Researcher: The target is a helix-turn-helix domain-containing protein from Alistipes, possibly just one domain of it, and the binder is a nanobody.

Target sequence: MVKKARYYSNQEFVISIGQRIKELRKEHNHSQEYLIEKVRLSINCYETGTKVPTLMSIYKICEFYKISISEFFAPINYQH

Starting nanobody: QVQLQESGGGLVQAGGSLRLSCVASGRTFSGYDMVWFRQAPGKERKFVAAIYGGRTGYAESVKGRFTISRDNAKNTVHLQMNSLKPEDTAVYYCHSGRDGSYTTYWGKGTQVTVSS

Predicted complex (target, then binder):
């Protein structure tokens, strides 16, 4: 089956952001509780799409993990 | 002083149900996310369910079995747990936070034990 170009509904995009946050957290062996306390953000709600992070919230997570905004979003645009 | 108090835990057989409650006091939690976490013996605390702004979210392991709900008038959050399994055995914690807040709030926890 030929893969279509990547489309994002609002909900799919929110879920993708949450999955990226989870990926970064898991790469550093951090619990949600640990990251919540370090960045003062609702990480658990972001990871499930319960809450949509602001750009500034994403920036704070990137700052904590010492990655660029570009690095954060690169996997989200992944082609099938 | 802000306090979260969980209740409704106990011993139940596999396949059974429990309803947990978390009562918040000391402030209105309008605008706060309300979250259930659980911690099994020897393991890290793990996310179970959250409610915020009419949205809900669930850990994959509990989807379809657990339902989170909120009663703003009573400043209370509930977790209806159906089709319980032994792997659901844990201390269940109520948690509340808000982006940018210096303080997050944790309850003391309530034990849920599911026997086979």
């Amino acid at each position: 089956m030929v893969k279509k170009a990547r489309y994002y509904s609002n909900q799919e995009f929110v879920i993708s952001i949450g999955q990226r946050i989870k990926e970064l957290r898991k790469e550093h062996n951090h619990s949600q509780e640990y990251l919540i306390e370090k960045v003062r953000l609702s990480i658990n709600c972001y990871e499930t799409g319960t809450k949509v992070p602001t750009l500034m919230s994403i920036y704070k997570i990137c700052e904590f993990y010492k990655i660029s905004i570009s690095e954060f979003f690169a996997p989200i645009n992944y082609q099938h | 002083q802000v306090q979260l108090q969980e209740s409704g835990g106990g011993l139940v057989q596999a396949g059974g149900s429990l309803r947990l409650s978390c009562v918040a006091s000391g402030r209105t939690f309008s605008g706060y996310d309300m979250v259930w976490f659980r911690q099994a013996p020897g393991k890290e605390r793990k996310f179970v369910a959250a409610i915020y702004g009419g949205r809900t979210g669930y850990a994959e392991s509990v989807k379809g079995r657990f339902t989170i709900s909120r009663d703003n008038a009573k400043n209370t959050v509930h977790l209806q747990m159906n089709s319980l399994k032994p792997e659901d055995t844990a201390v269940y914690y109520c948690h509340s936070g808000r982006d940018g807040s210096y303080t997050t709030y944790w309850g003391k926890g309530t034990q849920v034990t599911v026997s086979s």

Numbering runs sequentially along each chain. Where is the site?

Modeller: It spans helix residues, including target Glu33, Ile36, Asn44 and Tyr46, and loop residues, including target Arg40, Leu41, Ser42, Thr50 and Lys51. The nanobody meets it with all three CDR loops and part of its framework. Every structure and binding effect here is computed rather than measured, so read each as a prediction.

Researcher: Should T104M, in the binder's CDR3, go into affinity maturation?

Modeller: Yes; it is predicted to boost binding. Binder Thr104 only grazes target Arg40, whereas methionine packs against Arg40 and Leu41. Binder Phe37 also gains contact with target Ile36. The longer, nonpolar side chain probably reaches surface that threonine cannot. This mutant becomes the reference, the best design so far, on which further replacements are made.

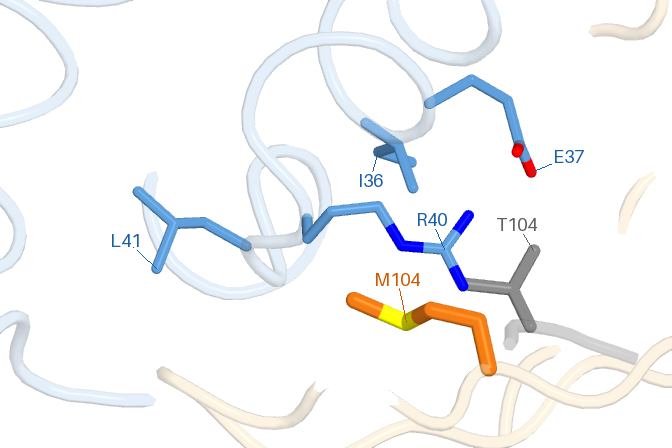
T104M beside target Ile36, Glu37, Arg40 and Leu41, with the old side chain gray, the new one orange and target residues blue. In every panel, a dashed line is a polar contact in that particular model; the description keeps to bonds found in a majority of the models.

Researcher: If the binder carried V35T/Y52I/D99G, would binding get stronger?

Modeller: No, it is predicted to weaken sharply, and no reliable bound arrangement emerges. In the reference, binder Val35 rests against target Asn44, and binder Tyr52 against target Lys51. Binder Asp99, in CDR3, hydrogen-bonds to target Ser42 and Tyr46 and forms a salt bridge with Lys51. Glycine cannot supply those side-chain bonds, a plausible cause, though the three replacements cannot be separated here.

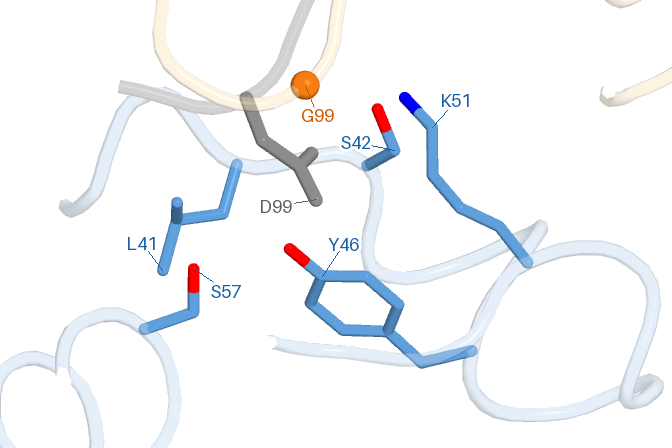
D99G laid onto the reference pose, with target Leu41, Ser42, Tyr46 and Lys51.

Researcher: Is Y102T an upgrade or a downgrade?

Modeller: Neither; the prediction is a sideways move. Tyrosine and threonine at this CDR3 position both just brush target Arg40, suggesting that the aromatic ring adds little. The reference keeps Tyr102.

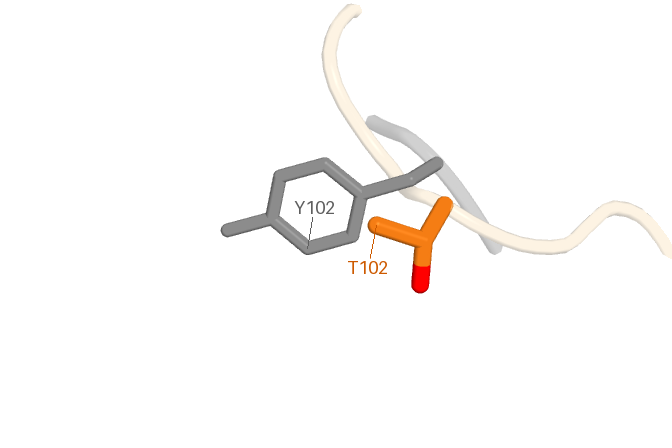
Y102T, with no target residue near enough to draw.

Researcher: Does G100N belong in the maturation round?

Modeller: It is optional; predicted binding is about unchanged. Binder Gly100 lies loosely against target Arg40, Leu41 and Lys60. Asparagine makes a backbone-to-backbone hydrogen bond with Arg40 and also bonds to Lys60. However, binder Phe37 loses its packing with target Ile36, as does binder Met104 with target Leu41. Gains and losses may cancel, and the reference stands.

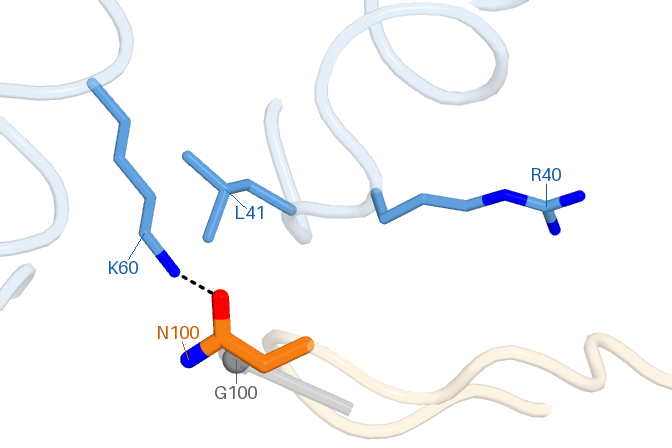
G100N with target Arg40, Leu41 and Lys60.

Researcher: Would Y52S/R55N/G97Q/G100N strengthen binding?

Modeller: Yes, modelled binding gets stronger. In the binder's CDR2, Ser52 gives up tyrosine's packing against target Lys51, while Asn55 keeps arginine's contact with target Thr50 and adds a hydrogen bond to its backbone. In CDR3, Gly97 scarcely reaches target Lys51, but Gln97 hydrogen-bonds to target Ser42 and Asn44. Binder Asn100 again bonds to target Arg40 and Lys60.

Elsewhere, binder Asp33 and Trp106 gain packing with target Lys51 and Glu33 respectively, and binder Phe37 loses it with target Ile36. Amides both donate and accept hydrogen bonds, which may suit this polar surface, but the gain belongs to the set. All four replacements enter the reference.

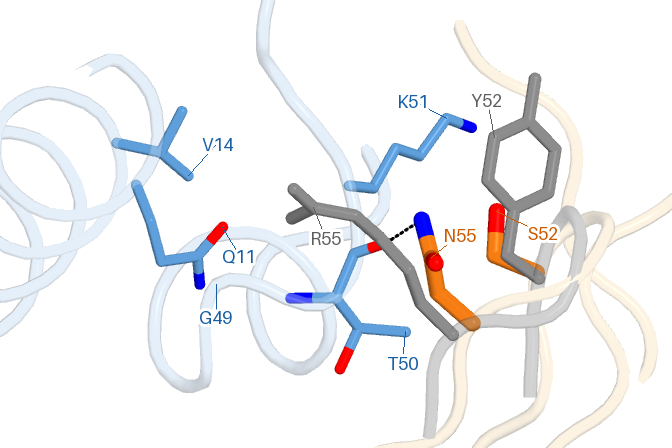
R55N and Y52S with target Gln11, Val14, Gly49, Thr50 and Lys51.

Researcher: Is Y58D/D99P/N100Q/Y102H a step up or down?

Modeller: A large step down in the prediction, with no dependable placement on the target. Binder Tyr58 and Tyr102 make only glancing contact in the reference, with target Thr48 and Arg40 respectively, whereas binder Asp99 and Asn100 are hydrogen-bonded to the site. Proline removes the carboxylate and constrains the backbone, and glutamine moves the amide outward. Either could disturb CDR3, but no single cause is isolated.

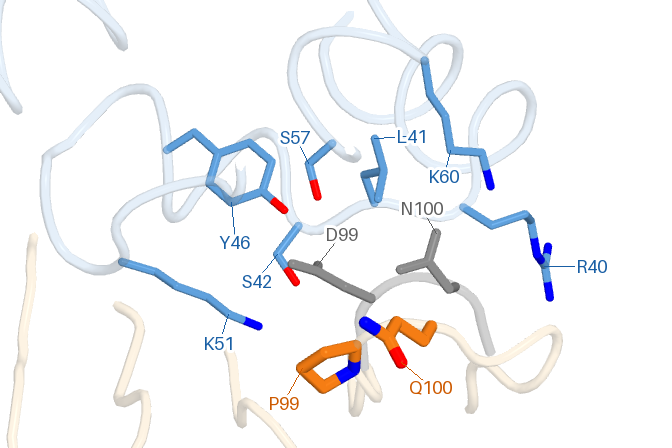
D99P and N100Q with target Arg40, Ser42, Tyr46, Lys51 and Lys60.

Researcher: Should S52D go forward?

Modeller: No; it is predicted to undermine binding severely, leaving no trustworthy complex. Binder Ser52 only skims target Thr50 and Lys51. An acid near a lysine might look attractive, but proximity does not guarantee a salt bridge. These light contacts do not explain the loss.

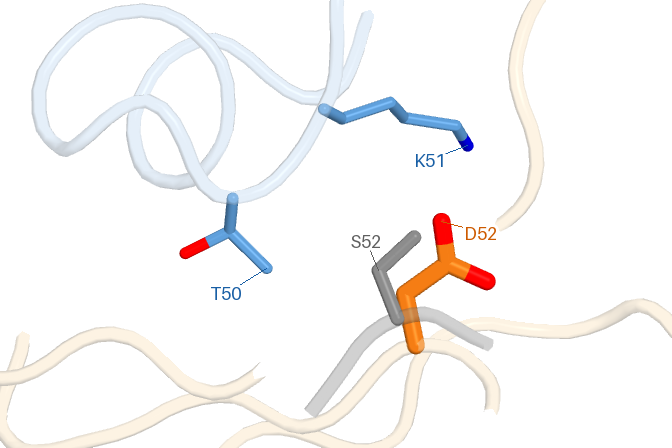
S52D with target Thr50 and Lys51.

Researcher: With Q97S, would the binder hold more tightly?

Modeller: No, it is expected to weaken instead. Serine keeps the hydrogen bond to target Ser42 but loses glutamine's packing there and its bond to target Asn44. Binder Glu44 also loses its bond to target Ser31, although binder Val35 gains packing with target Asn44. Serine is probably too short to bridge Ser42 and Asn44, so the reference keeps Gln97.

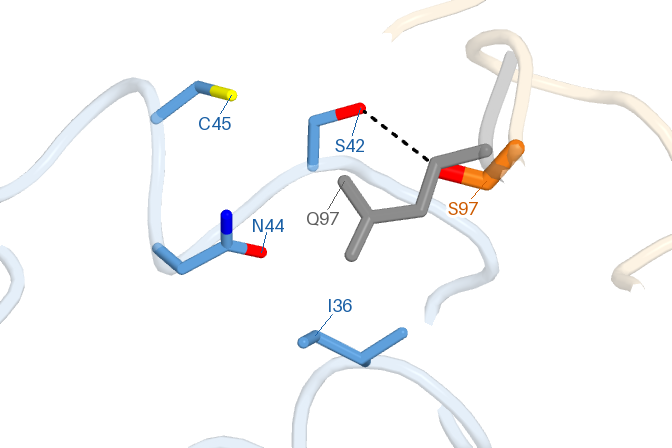
Q97S with target Ile36, Ser42, Asn44 and Cys45.

Researcher: Is the D33L/V35T/S52A mutant an upgrade or a downgrade?

Modeller: A large predicted downgrade, without a credible binding geometry. Binder Asp33, in CDR1, hydrogen-bonds to target Ser42, packs against Cys45 and pairs with the charge of Lys51. Leucine could offer packing but neither polar interaction. That is a reasonable suspect, although the replacements at the lightly touching binder Val35 and Ser52 may also contribute.

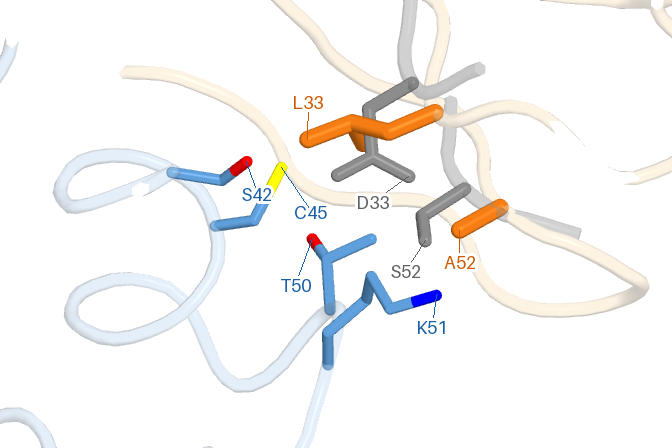
D33L and S52A with target Ser42, Cys45, Thr50 and Lys51.

Researcher: Should the maturation round include S52N?

Modeller: No; computed binding falls steeply, and the nanobody's placement becomes uncertain. Binder Ser52 hardly engages target Thr50 and Lys51, so contacts again offer no explanation. Neutral asparagine fares like aspartate, which argues against charge alone. Nor is size a sufficient answer, since earlier references accommodate tyrosine here.

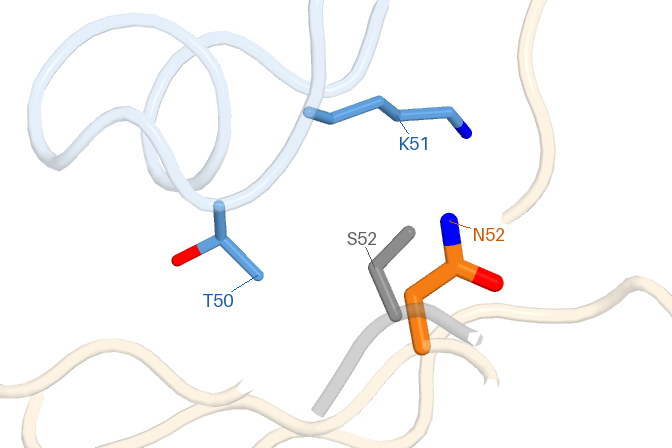
S52N with target Thr50 and Lys51.

Researcher: If the binder carried D99L, would binding improve?

Modeller: No, it is predicted to become much weaker, with no convincing fit. This mutant isolates binder Asp99, which packs against target Leu41, bonds to Tyr46 and to the backbone and side chain of Ser42, and salt-bridges Lys51. Leucine has a similar branched shape but no charge or hydrogen-bond acceptors in its side chain, so it probably leaves those polar groups unsatisfied.

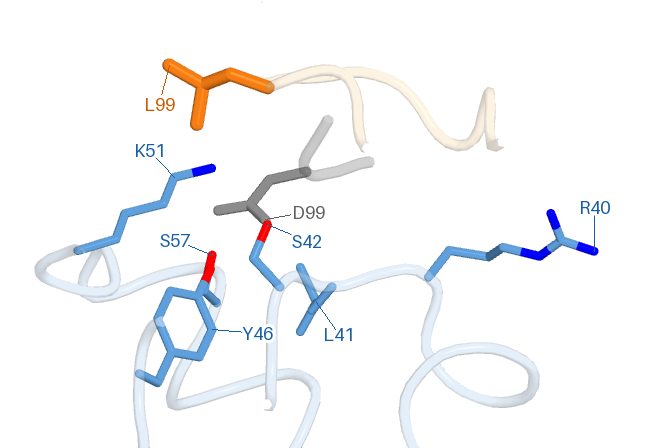
D99L with target Leu41, Ser42, Tyr46 and Lys51.

Researcher: Which way does A50Q/G57R/S101F move binding?

Modeller: Far downward in the prediction, and no clear bound position results. In the reference, binder Ala50 brushes target Asn44, Cys45 and Thr50, the backbone of binder Gly57 bonds to target Thr50, and binder Ser101 grazes target Arg40. Each replacement adds bulk, so crowding is plausible, but it cannot be pinned on one position.

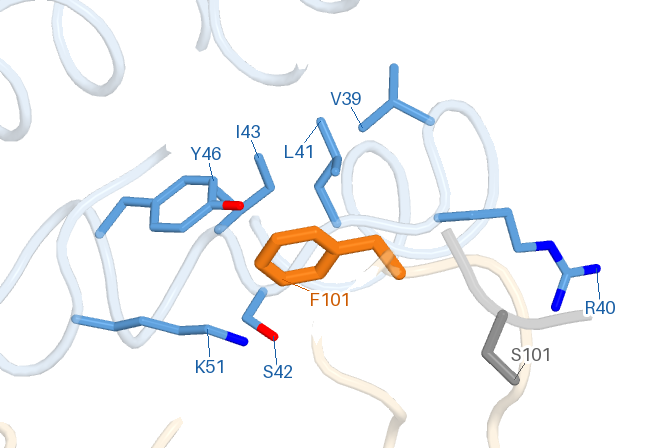
S101F laid onto the reference pose, with target residues including Val39, Arg40, Leu41 and Ser42.

Researcher: Should T28S/G54S/T103P go into affinity maturation?

Modeller: Yes; the set is predicted to improve binding. None of these binder positions, one in each CDR, contacts the target steadily before or after, though binder Val35 gains packing with target Asn44. Proline might stiffen CDR3 in a useful shape, but that is conjecture, and the contacts do not identify a responsible replacement. All three join the reference.

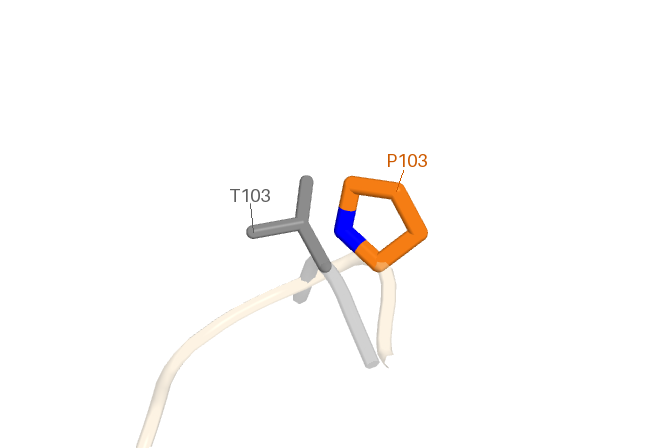
T103P, with no target residue near enough to draw.

Researcher: Would V35L/S52L/Y58E make binding stronger?

Modeller: No, modelled binding weakens greatly, with no reliable complex to inspect. Binder Val35 already sits against target Asn44, so leucine may crowd it. The mutant also puts a nonpolar side chain near target Thr50 and Lys51, and an acid where binder Tyr58 skims target Thr48. Their separate effects are unknown.

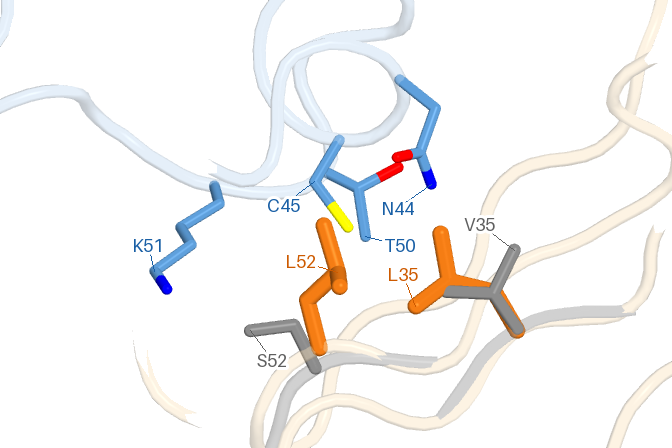
S52L and V35L laid onto the reference pose, with target Asn44, Cys45, Thr50 and Lys51.

Researcher: Is S101D an upgrade or a downgrade?

Modeller: A predicted upgrade, and it enters the reference. Binder Ser101 makes slight contact with target Arg40, while aspartate has no steady partner, so direct contacts do not explain the gain. Longer-range attraction to target Arg40 and Lys60 is one possibility.

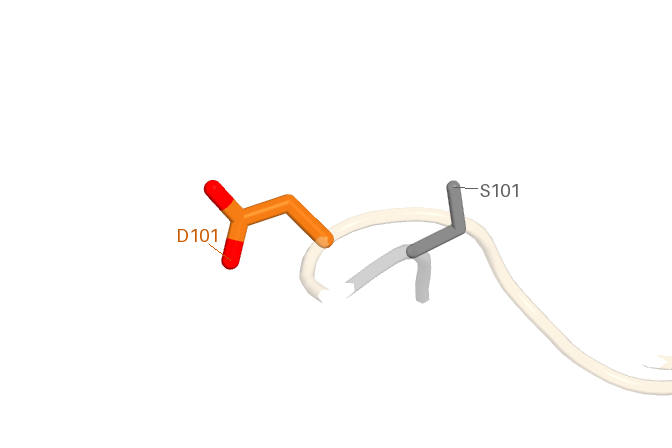
S101D, with no target residue near enough to draw.

Researcher: On this reference, should Q97S go forward?

Modeller: No; here it is predicted to undermine binding heavily. Serine again keeps the bond to target Ser42 and loses the one to target Asn44, while binder Glu44 again loses its bond to target Ser31. The repetition supports the inference that glutamine's reach matters.

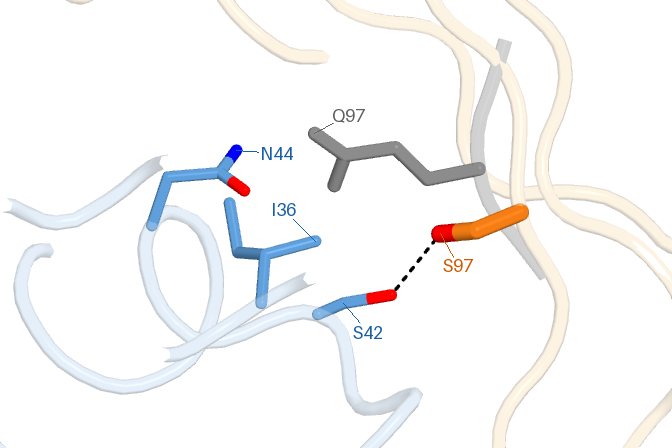
Q97S with target Ile36, Ser42 and Asn44.

Researcher: If the binder carried D99K, would binding get stronger?

Modeller: No, it is expected to weaken drastically, with no well-defined docking. Lysine puts a positive charge where binder Asp99 pairs with target Lys51, and its charged amine cannot accept hydrogen bonds from target Ser42 or Tyr46. Since neutral leucine also fares badly, losing the carboxylate is the likely common cause.

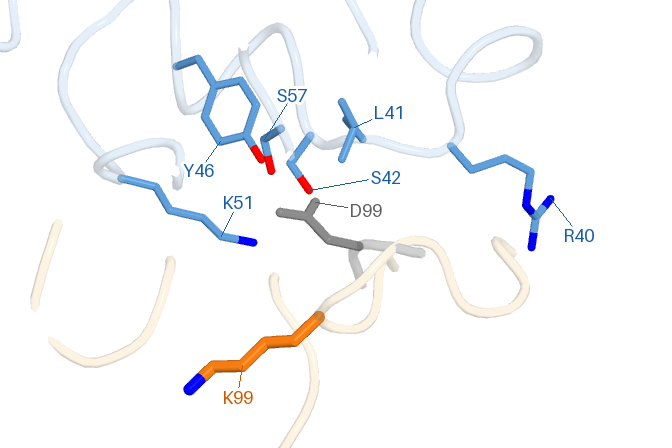
D99K laid onto the reference pose, with target Leu41, Ser42, Tyr46 and Lys51.

Researcher: Which design is best overall?

Modeller: The one carrying T28S/Y52S/G54S/R55N/G97Q/G100N/S101D/T103P/M104 methionine from T104M. Its predicted binding is far better than the starting nanobody's, with moderate confidence in the modelled interface.

Final sequence: QVQLQESGGGLVQAGGSLRLSCVASGRSFSGYDMVWFRQAPGKERKFVAAISGSNTGYAESVKGRFTISRDNAKNTVHLQMNSLKPEDTAVYYCHSQRDNDYPMYWGKGTQVTVSS

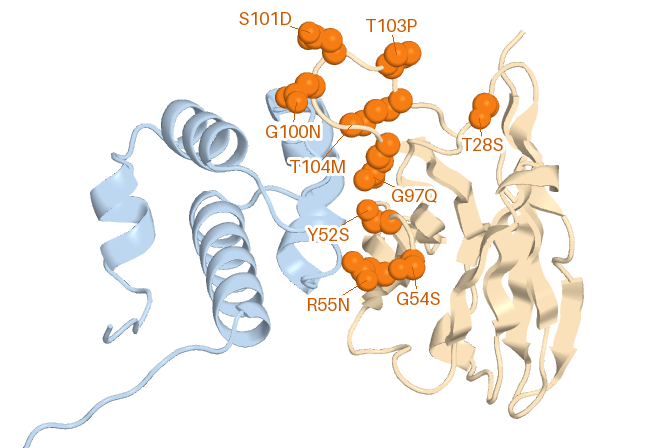
The final complex, with the target pale blue, the binder pale orange and side chains that differ from the start as orange spheres.

Researcher: What does this target want from a binder?

Modeller: The predictions favor a polar center around target Ser42, Asn44 and Lys51. The clearest preferences are binder Asp99, for its carboxylate, and Gln97, for its long amide. Binder Asp33 also engages target Ser42 and Lys51, though its contribution is not isolated. Alongside, they favor the flexible, nonpolar binder Met104, which ends up against target Ile36 and Arg40.

Supporting hydrogen bonds run from binder Asn55 and Gly57 to target Thr50, and from binder Asn100 to target Arg40 and Lys60. Binder Val35 and Phe47 cover target Asn44, while framework Arg45 and Trp106 meet target Glu33. Aspartate is favored at binder position 101, and position 102 tolerates threonine.

The predictions argue against removing the binder's acid at 99, shortening Gln97 to serine, or exchanging Ser52 for aspartate or asparagine. More tentatively, because the evidence comes from combined replacements, they disfavor a nonpolar residue at binder position 33 and extra bulk at 35, 50 and 57.